The binder, a three-helix miniprotein of 93 residues, covered a broad surface of shikimate kinase from Acidobacteriota. On that surface, helices bearing both charged and hydrophobic side chains lay beside several loops, one of them rich in glycine.

Target sequence: MSGPYSTRPVFLIGFMGAGKTSAGKALARRLNWKFFDLDDLIEQYEQASVAVIFSRVGESGFRQIESAVLRQLLEMNHQNSVIALGGGTFVQSQNRDLLSQAGAITVLLDAPVEELARRCEVEGGGRPLAQDKEKFNQLFASRREAYELARFRIQTAGKTVENVAAEIEELLMGLTPEAGETS

Starting binder sequence: MEEKKEEEKELIKELEKDLEEMEEDIETKKFDTLREAKRAASMYLEFVEVLAELMKESGGGSEEAVEEFFERAREFMKIFEKQIEETDEREKQ

Modelled complex:
Amino acid sequence: MSGPYSTRPVFLIGFMGAGKTSAGKALARRLNWKFFDLDDLIEQYEQASVAVIFSRVGESGFRQIESAVLRQLLEMNHQNSVIALGGGTFVQSQNRDLLSQAGAITVLLDAPVEELARRCEVEGGGRPLAQDKEKFNQLFASRREAYELARFRIQTAGKTVENVAAEIEELLMGLTPEAGETS
Amino acid sequence: MEEKKEEEKELIKELEKDLEEMEEDIETKKFDTLREAKRAASMYLEFVEVLAELMKESGGGSEEAVEEFFERAREFMKIFEKQIEETDEREKQ
């Protein structure tokens, strides 16, 4: 149900394995909002999987498609929506600019590096890229810098999907997008 | 500063080896579901992108080296295309 807090779209940011989709769906359900996954939208527009898209157009082409889809999403109807972004989306400065200009609420789902690595190993069906926590952290260091530009951060370690969603909801209820208008 | 750059270059070499091992595992992997196969492809792509970002930051590779790395990854993603098609067919049975 709508309440006295902002109806601006909420964008979930984080590495793969951070739980963006599950937490995003849970949050959308709690708010009675719509949920979108940007990669799903990209696949819908392109009528191909992300793997196929990347193999055909390369990294640069994929980023152009990604930014175009994000722009369209922001121009359509951005109220009352929770959007999960791909791991590289927020890293692109052009996408951060689009989100900033739209006044989007950005929330980093932050998990300990060891938990992210373990989830990647189990769910990806492959061996972890780094066995050393420090090496894995260095691998993601540049993305962490970009992720920290998100307006808010939620630590997800040891929390259920529902607890994470509730924490984000509480964050939204405690803040207004415009200073001094609500408290 | 320069010590961090040398450490990053060594890290890049280790991560490139880890990526090659991941690629070998993927080449023989038989995914149970389409969702699993697509998730693996997305995870592989994210690792590739992050490693390329680290290569750019460290100065450990020229723009040409990073481009060549992406081209190799692009070619490997065709294996995922085949695996996704094969998994889709099995899942419908």

All structures and binding outcomes here were computed, and none was measured. Each round edited the best design so far, called the parent sequence.

## Round 1: F31->H, E49->D, R74->I

Against the parent sequence, F31->H, E49->D and R74->I were predicted to make a far poorer binder. In the binder's third helix, R74 had hydrogen-bonded to the backbone of target S55 and R56. Isoleucine has no polar side-chain atoms, and simply rested against target F54 and S55. The shorter binder D49 kept the salt bridges to target R63 and R143 but lay near the like charge of target E59. Either change could have been costly, while binder loop position 31 made no lasting contact in either form. The edits were dropped.

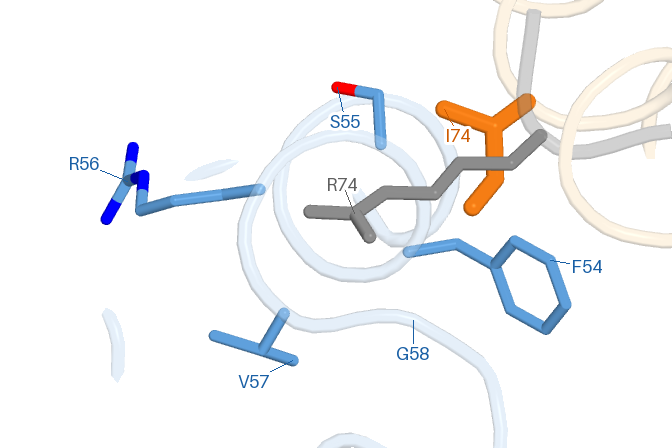
R74->I beside target F54, S55 and R56, with the old side chain gray, the new one orange and target residues blue. These views use one predicted model apiece and draw its polar contacts as dashes; a bond that most other predictions lack is treated as absent in the text.

## Round 2: K38->Y

K38->Y weakened predicted binding and was discarded. The lysine, in the binder's second helix, had formed a salt bridge with target E43, whereas tyrosine lay against target S49. An uncharged ring was probably a poor exchange for a charge pair on this acidic patch.

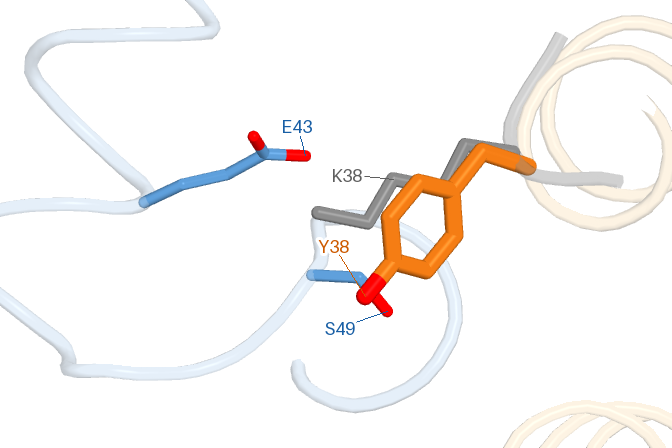
K38->Y with target E43 and S49.

## Round 3: D18->E, M43->A, E46->I

The form carrying D18->E, M43->A and E46->I was expected to grip the target far less tightly. Binder E46 had hydrogen-bonded to the backbone of target M16 and paired with target R143, but isoleucine kept only the packing against M16. Alanine at binder position 43 no longer reached target C120 or G124. These losses apparently outweighed a new salt bridge from binder E18 to target K135, and the parent sequence stood.

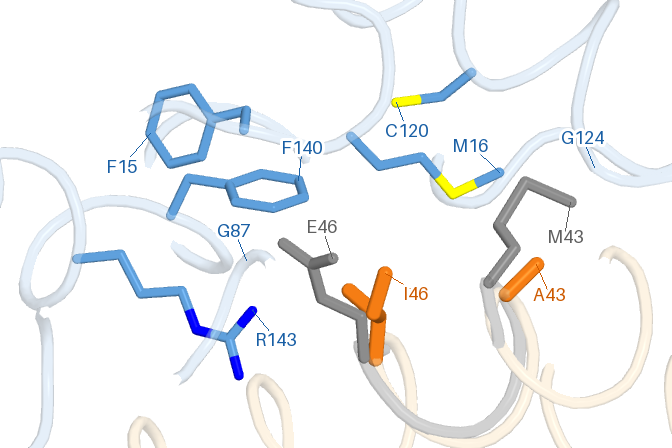
E46->I and M43->A among target M16, C120, G124 and R143.

## Round 4: D25->E

With D25->E, computed affinity stayed about level with the parent sequence. Either acid, projecting from the binder's first helix, formed a salt bridge with target R127, which suggested that charge mattered more here than length. The edit was not adopted.

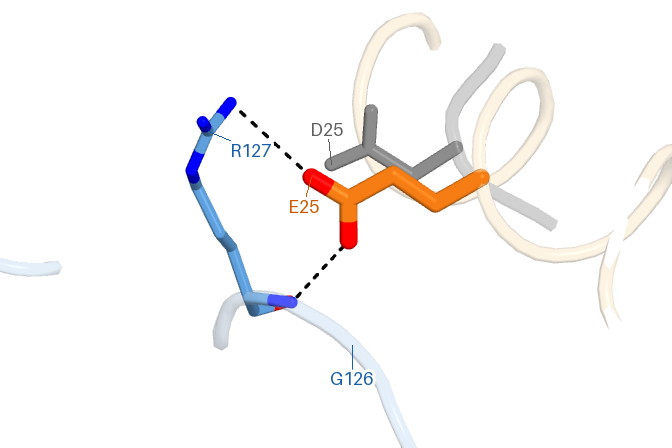
D25->E near target G126 and R127.

## Round 5: E53->K

The E53->K edit hurt modelled binding and was set aside. Binder E53 had lain along target R143 and formed a salt bridge with it, while lysine touched target S142 instead. Reversing the charge removed a partner for that arginine, the likely source of the penalty.

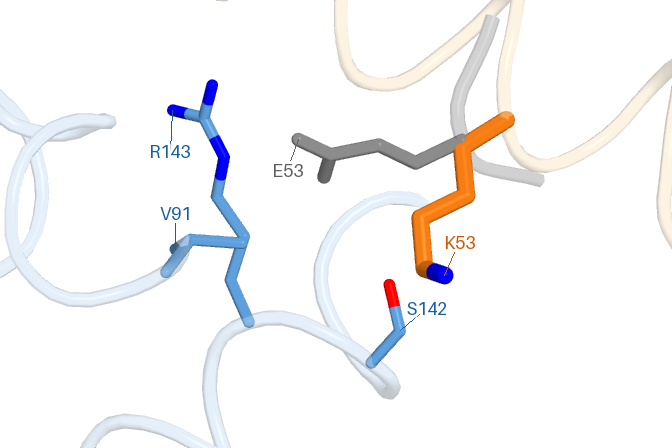
E53->K with target S142 and R143.

## Round 6: E21->W, V50->L, A73->G

Together, E21->W, V50->L and A73->G gave a poorer predicted binder than the parent sequence, which was retained. Binder W21 leaned on target R127 but could not replace glutamate's salt bridge to it. Binder L50 met target L139, F140 and R143, just as valine had, and binder position 73 only grazed target F54 either way. The lost charge pair, leucine's bulk or glycine's tendency to loosen helices could each have contributed.

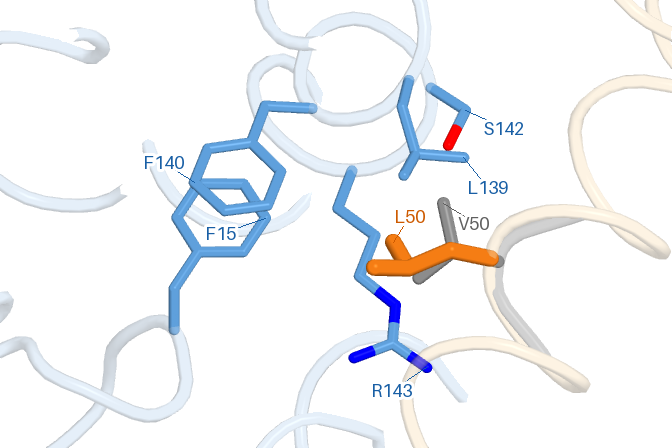
V50->L against target L139, F140 and R143.

## Round 7: M43->D

M43->D was computed to weaken binding and was not kept. The binder's methionine had nestled among target M16, C120 and G124. Aspartate gave up those contacts to pair with target R127, while binder D25 lost its own bridge to that arginine and binder E46 lost its hydrogen bond to target M16. The new salt bridge therefore seemed to come at the expense of existing interactions.

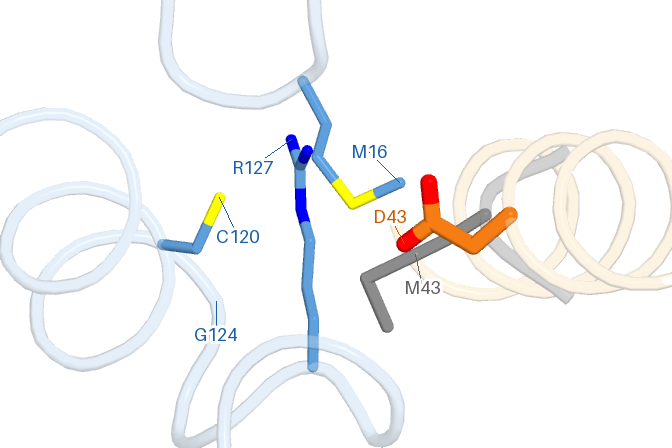
M43->D with target M16, C120, G124 and R127.

## Round 8: L15->F, E46->D, F47->H

The L15->F, E46->D and F47->H form was predicted to hold the target much less tightly. Binder D46 still paired with target R143 but lost its hold on target M16, suggesting that glutamate's reach mattered as well as its charge. Binder positions 15 and 47 both lost contact with target L139, so thinner hydrophobic packing may have shared the blame. None of the edits went forward.

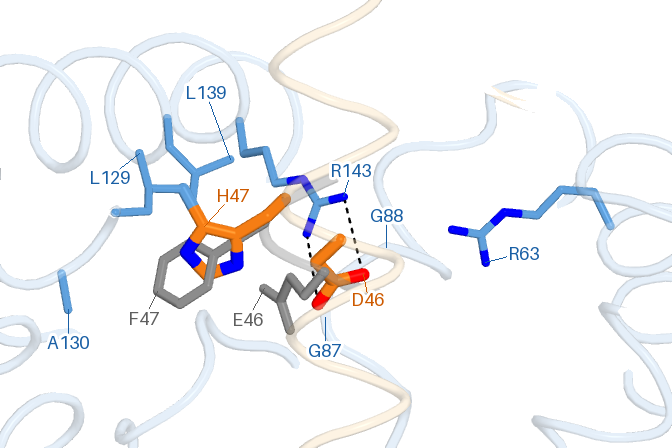
E46->D and F47->H near target L129, L139 and R143.

## Round 9: E46->W, F47->V, R74->W

After E46->W, F47->V and R74->W, predicted affinity fell far below that of the parent sequence, which remained in place. The binder could not be positioned reliably, so there were no new contacts to interpret. Plausibly, bulky tryptophans could not reproduce the polar contacts of binder E46 and R74, and valine was too small to cover target L129 and L139 as phenylalanine had.

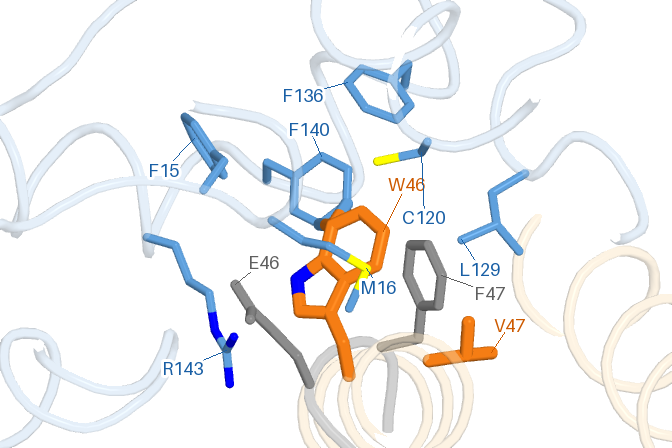
E46->W and F47->V with target M16, L129 and R143.

## Round 10: S42->R

The S42->R edit helped predicted binding. Serine, in the binder's second helix, had made no persistent contact. Arginine reached an acidic cluster, forming salt bridges with target D37, D40 and E43 and lying against target D39 and V50. Its long chain and broad, positively charged tip probably suited this patch well enough to offset some packing lost elsewhere. This design became the parent sequence.

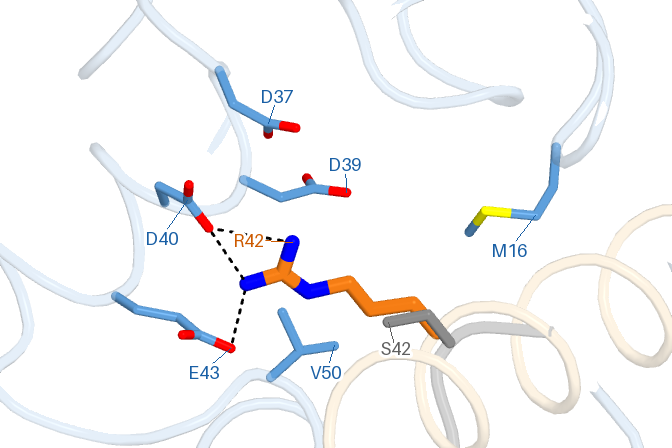
S42->R among target D37, D39, D40, E43 and V50.

## Round 11: L19->M, E49->K, E57->N

Against the new parent sequence, L19->M, E49->K and E57->N were expected to leave a much poorer binder. Binder E49 had paired with target R63 and R143. Lysine lost those bridges and settled against target F62, bringing a positive charge to a site where the arginines probably disfavored it. Binder N57 also gave up a hydrogen bond to target S142, and binder M43 lost packing, so the cause was not isolated. Binder position 19 had little contact either way. The edits were dropped.

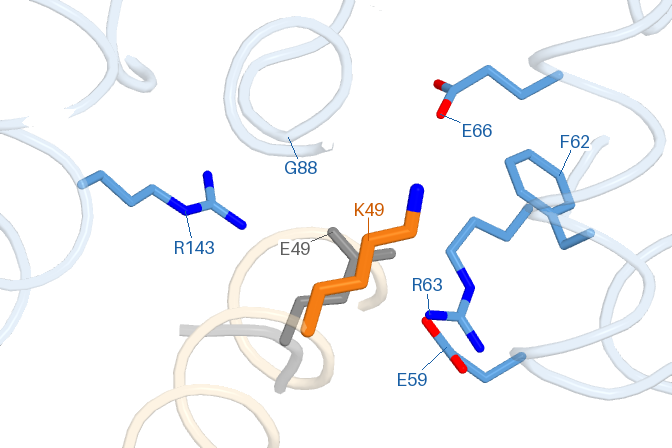
E49->K beside target E59, F62, R63 and R143.

## Round 12: M43->F, V50->S, R74->Q

M43->F, V50->S and R74->Q left modelled binding about unchanged and were not adopted. Each replacement preserved much of the old role. Binder F43 covered target M16 and C120, binder S50 stayed against target L139 and F140 while hydrogen-bonding to target R143, and binder Q74 kept the bond to the backbone of target S55. Meanwhile, binder R42 exchanged its salt-bridge partners for target D39. Gains and losses may have cancelled.

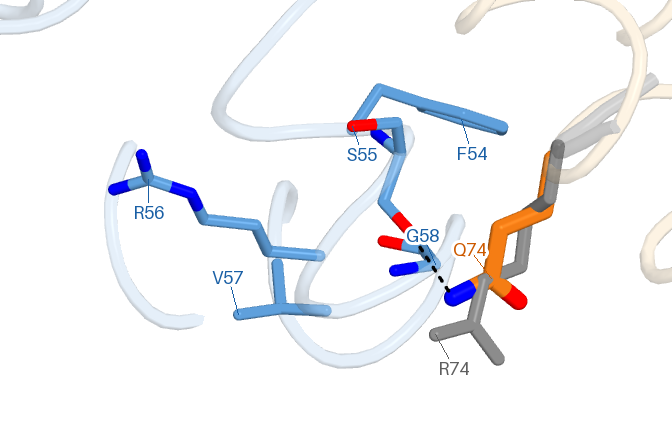
R74->Q with target F54, S55, R56 and G58.

## Round 13: D18->E, R42->K, L45->I

The form with D18->E, R42->K and L45->I had a far looser predicted grip and was discarded. Binder K42 kept the salt bridge to target D40 but not those to target D37 and E43, perhaps because lysine's compact tip cannot span several acids as arginine's can. Binder E18 also eased away from target L129, while binder I45 still met target F54. The lysine was a plausible cause, though never tested alone.

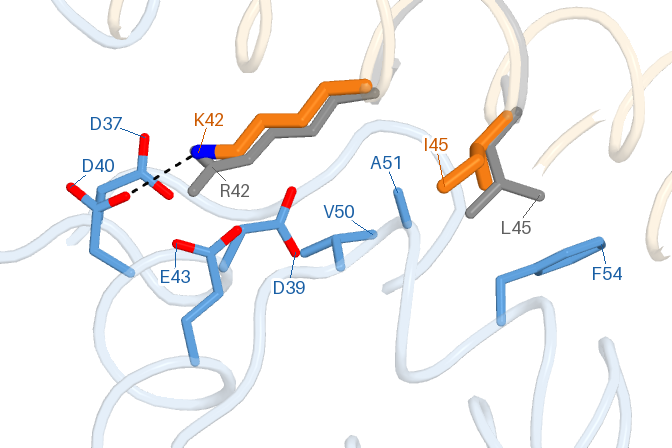
R42->K and L45->I near target D37, D40, E43 and F54.

## Round 14: F47->Q, F70->Y, E81->A

With F47->Q, F70->Y and E81->A, computed affinity rose above that of the parent sequence. Binder F47 had made nonpolar contacts with target C120, L129 and F140. Glutamine fitted against target M16, P128 and L129 and hydrogen-bonded to the L129 backbone. Loops often leave backbone groups free for an amide partner, which may explain the gain, although the edits were not separated. Binder Y70 stayed against target E59, and binder A81 still touched target V52 but lacked glutamate's hydrogen bond to target S55. All three edits were carried forward.

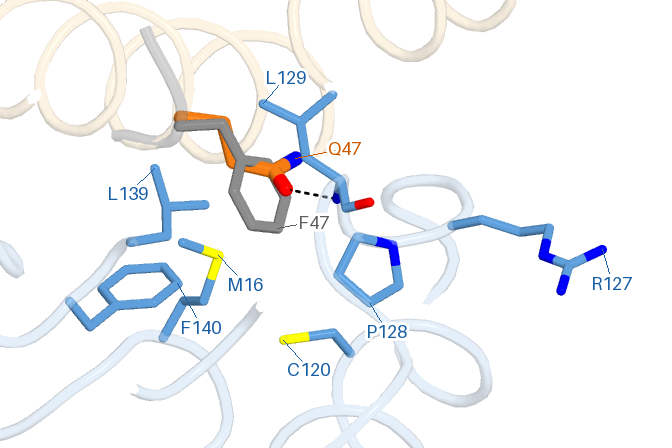
F47->Q among target M16, P128, L129 and F140.

## Round 15: E49->Q, V50->A, R74->Q

The combination of E49->Q, V50->A and R74->Q was predicted to help binding. Binder E49 had bridged to target R63 and R143 at the price of sitting near target E59. Neutral glutamine hydrogen-bonded to both E59 and R63, presumably relieving that repulsion. The smaller binder A50 touched only target L139, while binder Q74 kept the backbone bond to target S55 and lost the one to target R56. No single edit could be credited, and all three entered the parent sequence.

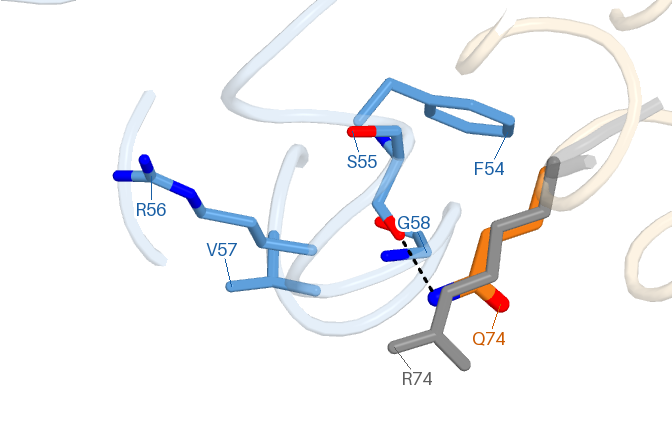
R74->Q alongside target F54, S55 and G58.

## Round 16: M43->D, L54->Y, E57->V

M43->D, L54->Y and E57->V were predicted to leave the binder about as good as the parent sequence, and were not kept. Binder M43 had by now touched only target C120, and aspartate met target M16 instead. Binder Y54 gained packing against target Q138 and L139, while binder V57 drew back from target S142. M43->D had been costly alone in round 7, so either methionine now had less to lose or the tyrosine may have compensated.

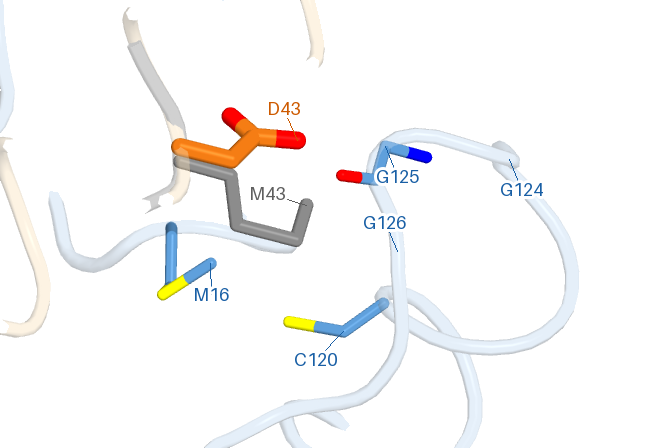
M43->D near target M16, C120 and G125.

## The final design

The best design came from round 15 and carried S42->R, F47->Q, E49->Q, V50->A, F70->Y, R74->Q and E81->A. It was predicted to bind far better than the start, with a confidently modelled interface.

Final binder sequence: MEEKKEEEKELIKELEKDLEEMEEDIETKKFDTLREAKRAARMYLEQVQALAELMKESGGGSEEAVEEFYERAQEFMKIFAKQIEETDEREKQ

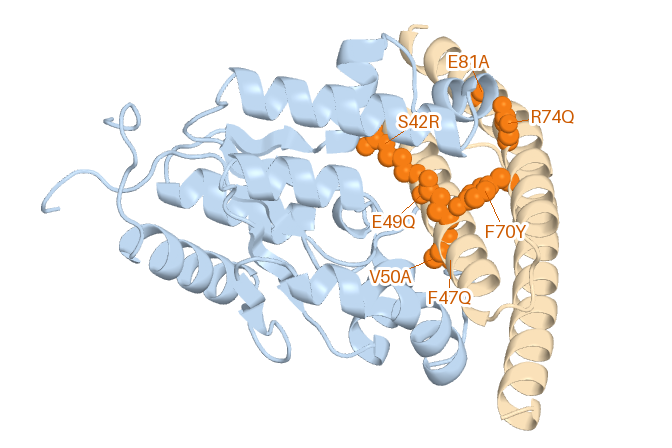
The whole final complex, with the target pale blue, the binder pale orange and side chains that differ from the start as orange spheres.

## What the predictions favored

The binder's second helix carried the center of the interface. The predictions favored arginine at binder position 42, facing the acids around target D40 and E43, and this was the only gain traced to a single edit. They also favored keeping binder K38 opposite target E43, binder E53 opposite target R143, and binder E46 between that arginine and the backbone of target M16. Every design that replaced E46 fared far worse, though always with other edits present.

On evidence from combined edits, glutamine suited binder positions 47 and 74, facing target backbone, and position 49, between opposite charges. Small side chains sufficed at binder positions 50 and 81, while position 43 preferred methionine to aspartate when tested alone. On the flanks, binder L15, L19 and M22 supplied hydrophobic cover for target L129, as binder L45 and M77 did for target F54.

The predictions argued against lysine at binder positions 49 and 53 near the target's arginines, shorter side chains at binder positions 42 and 46, and hydrophobic replacements for the polar contacts at binder positions 38, 46 and 74.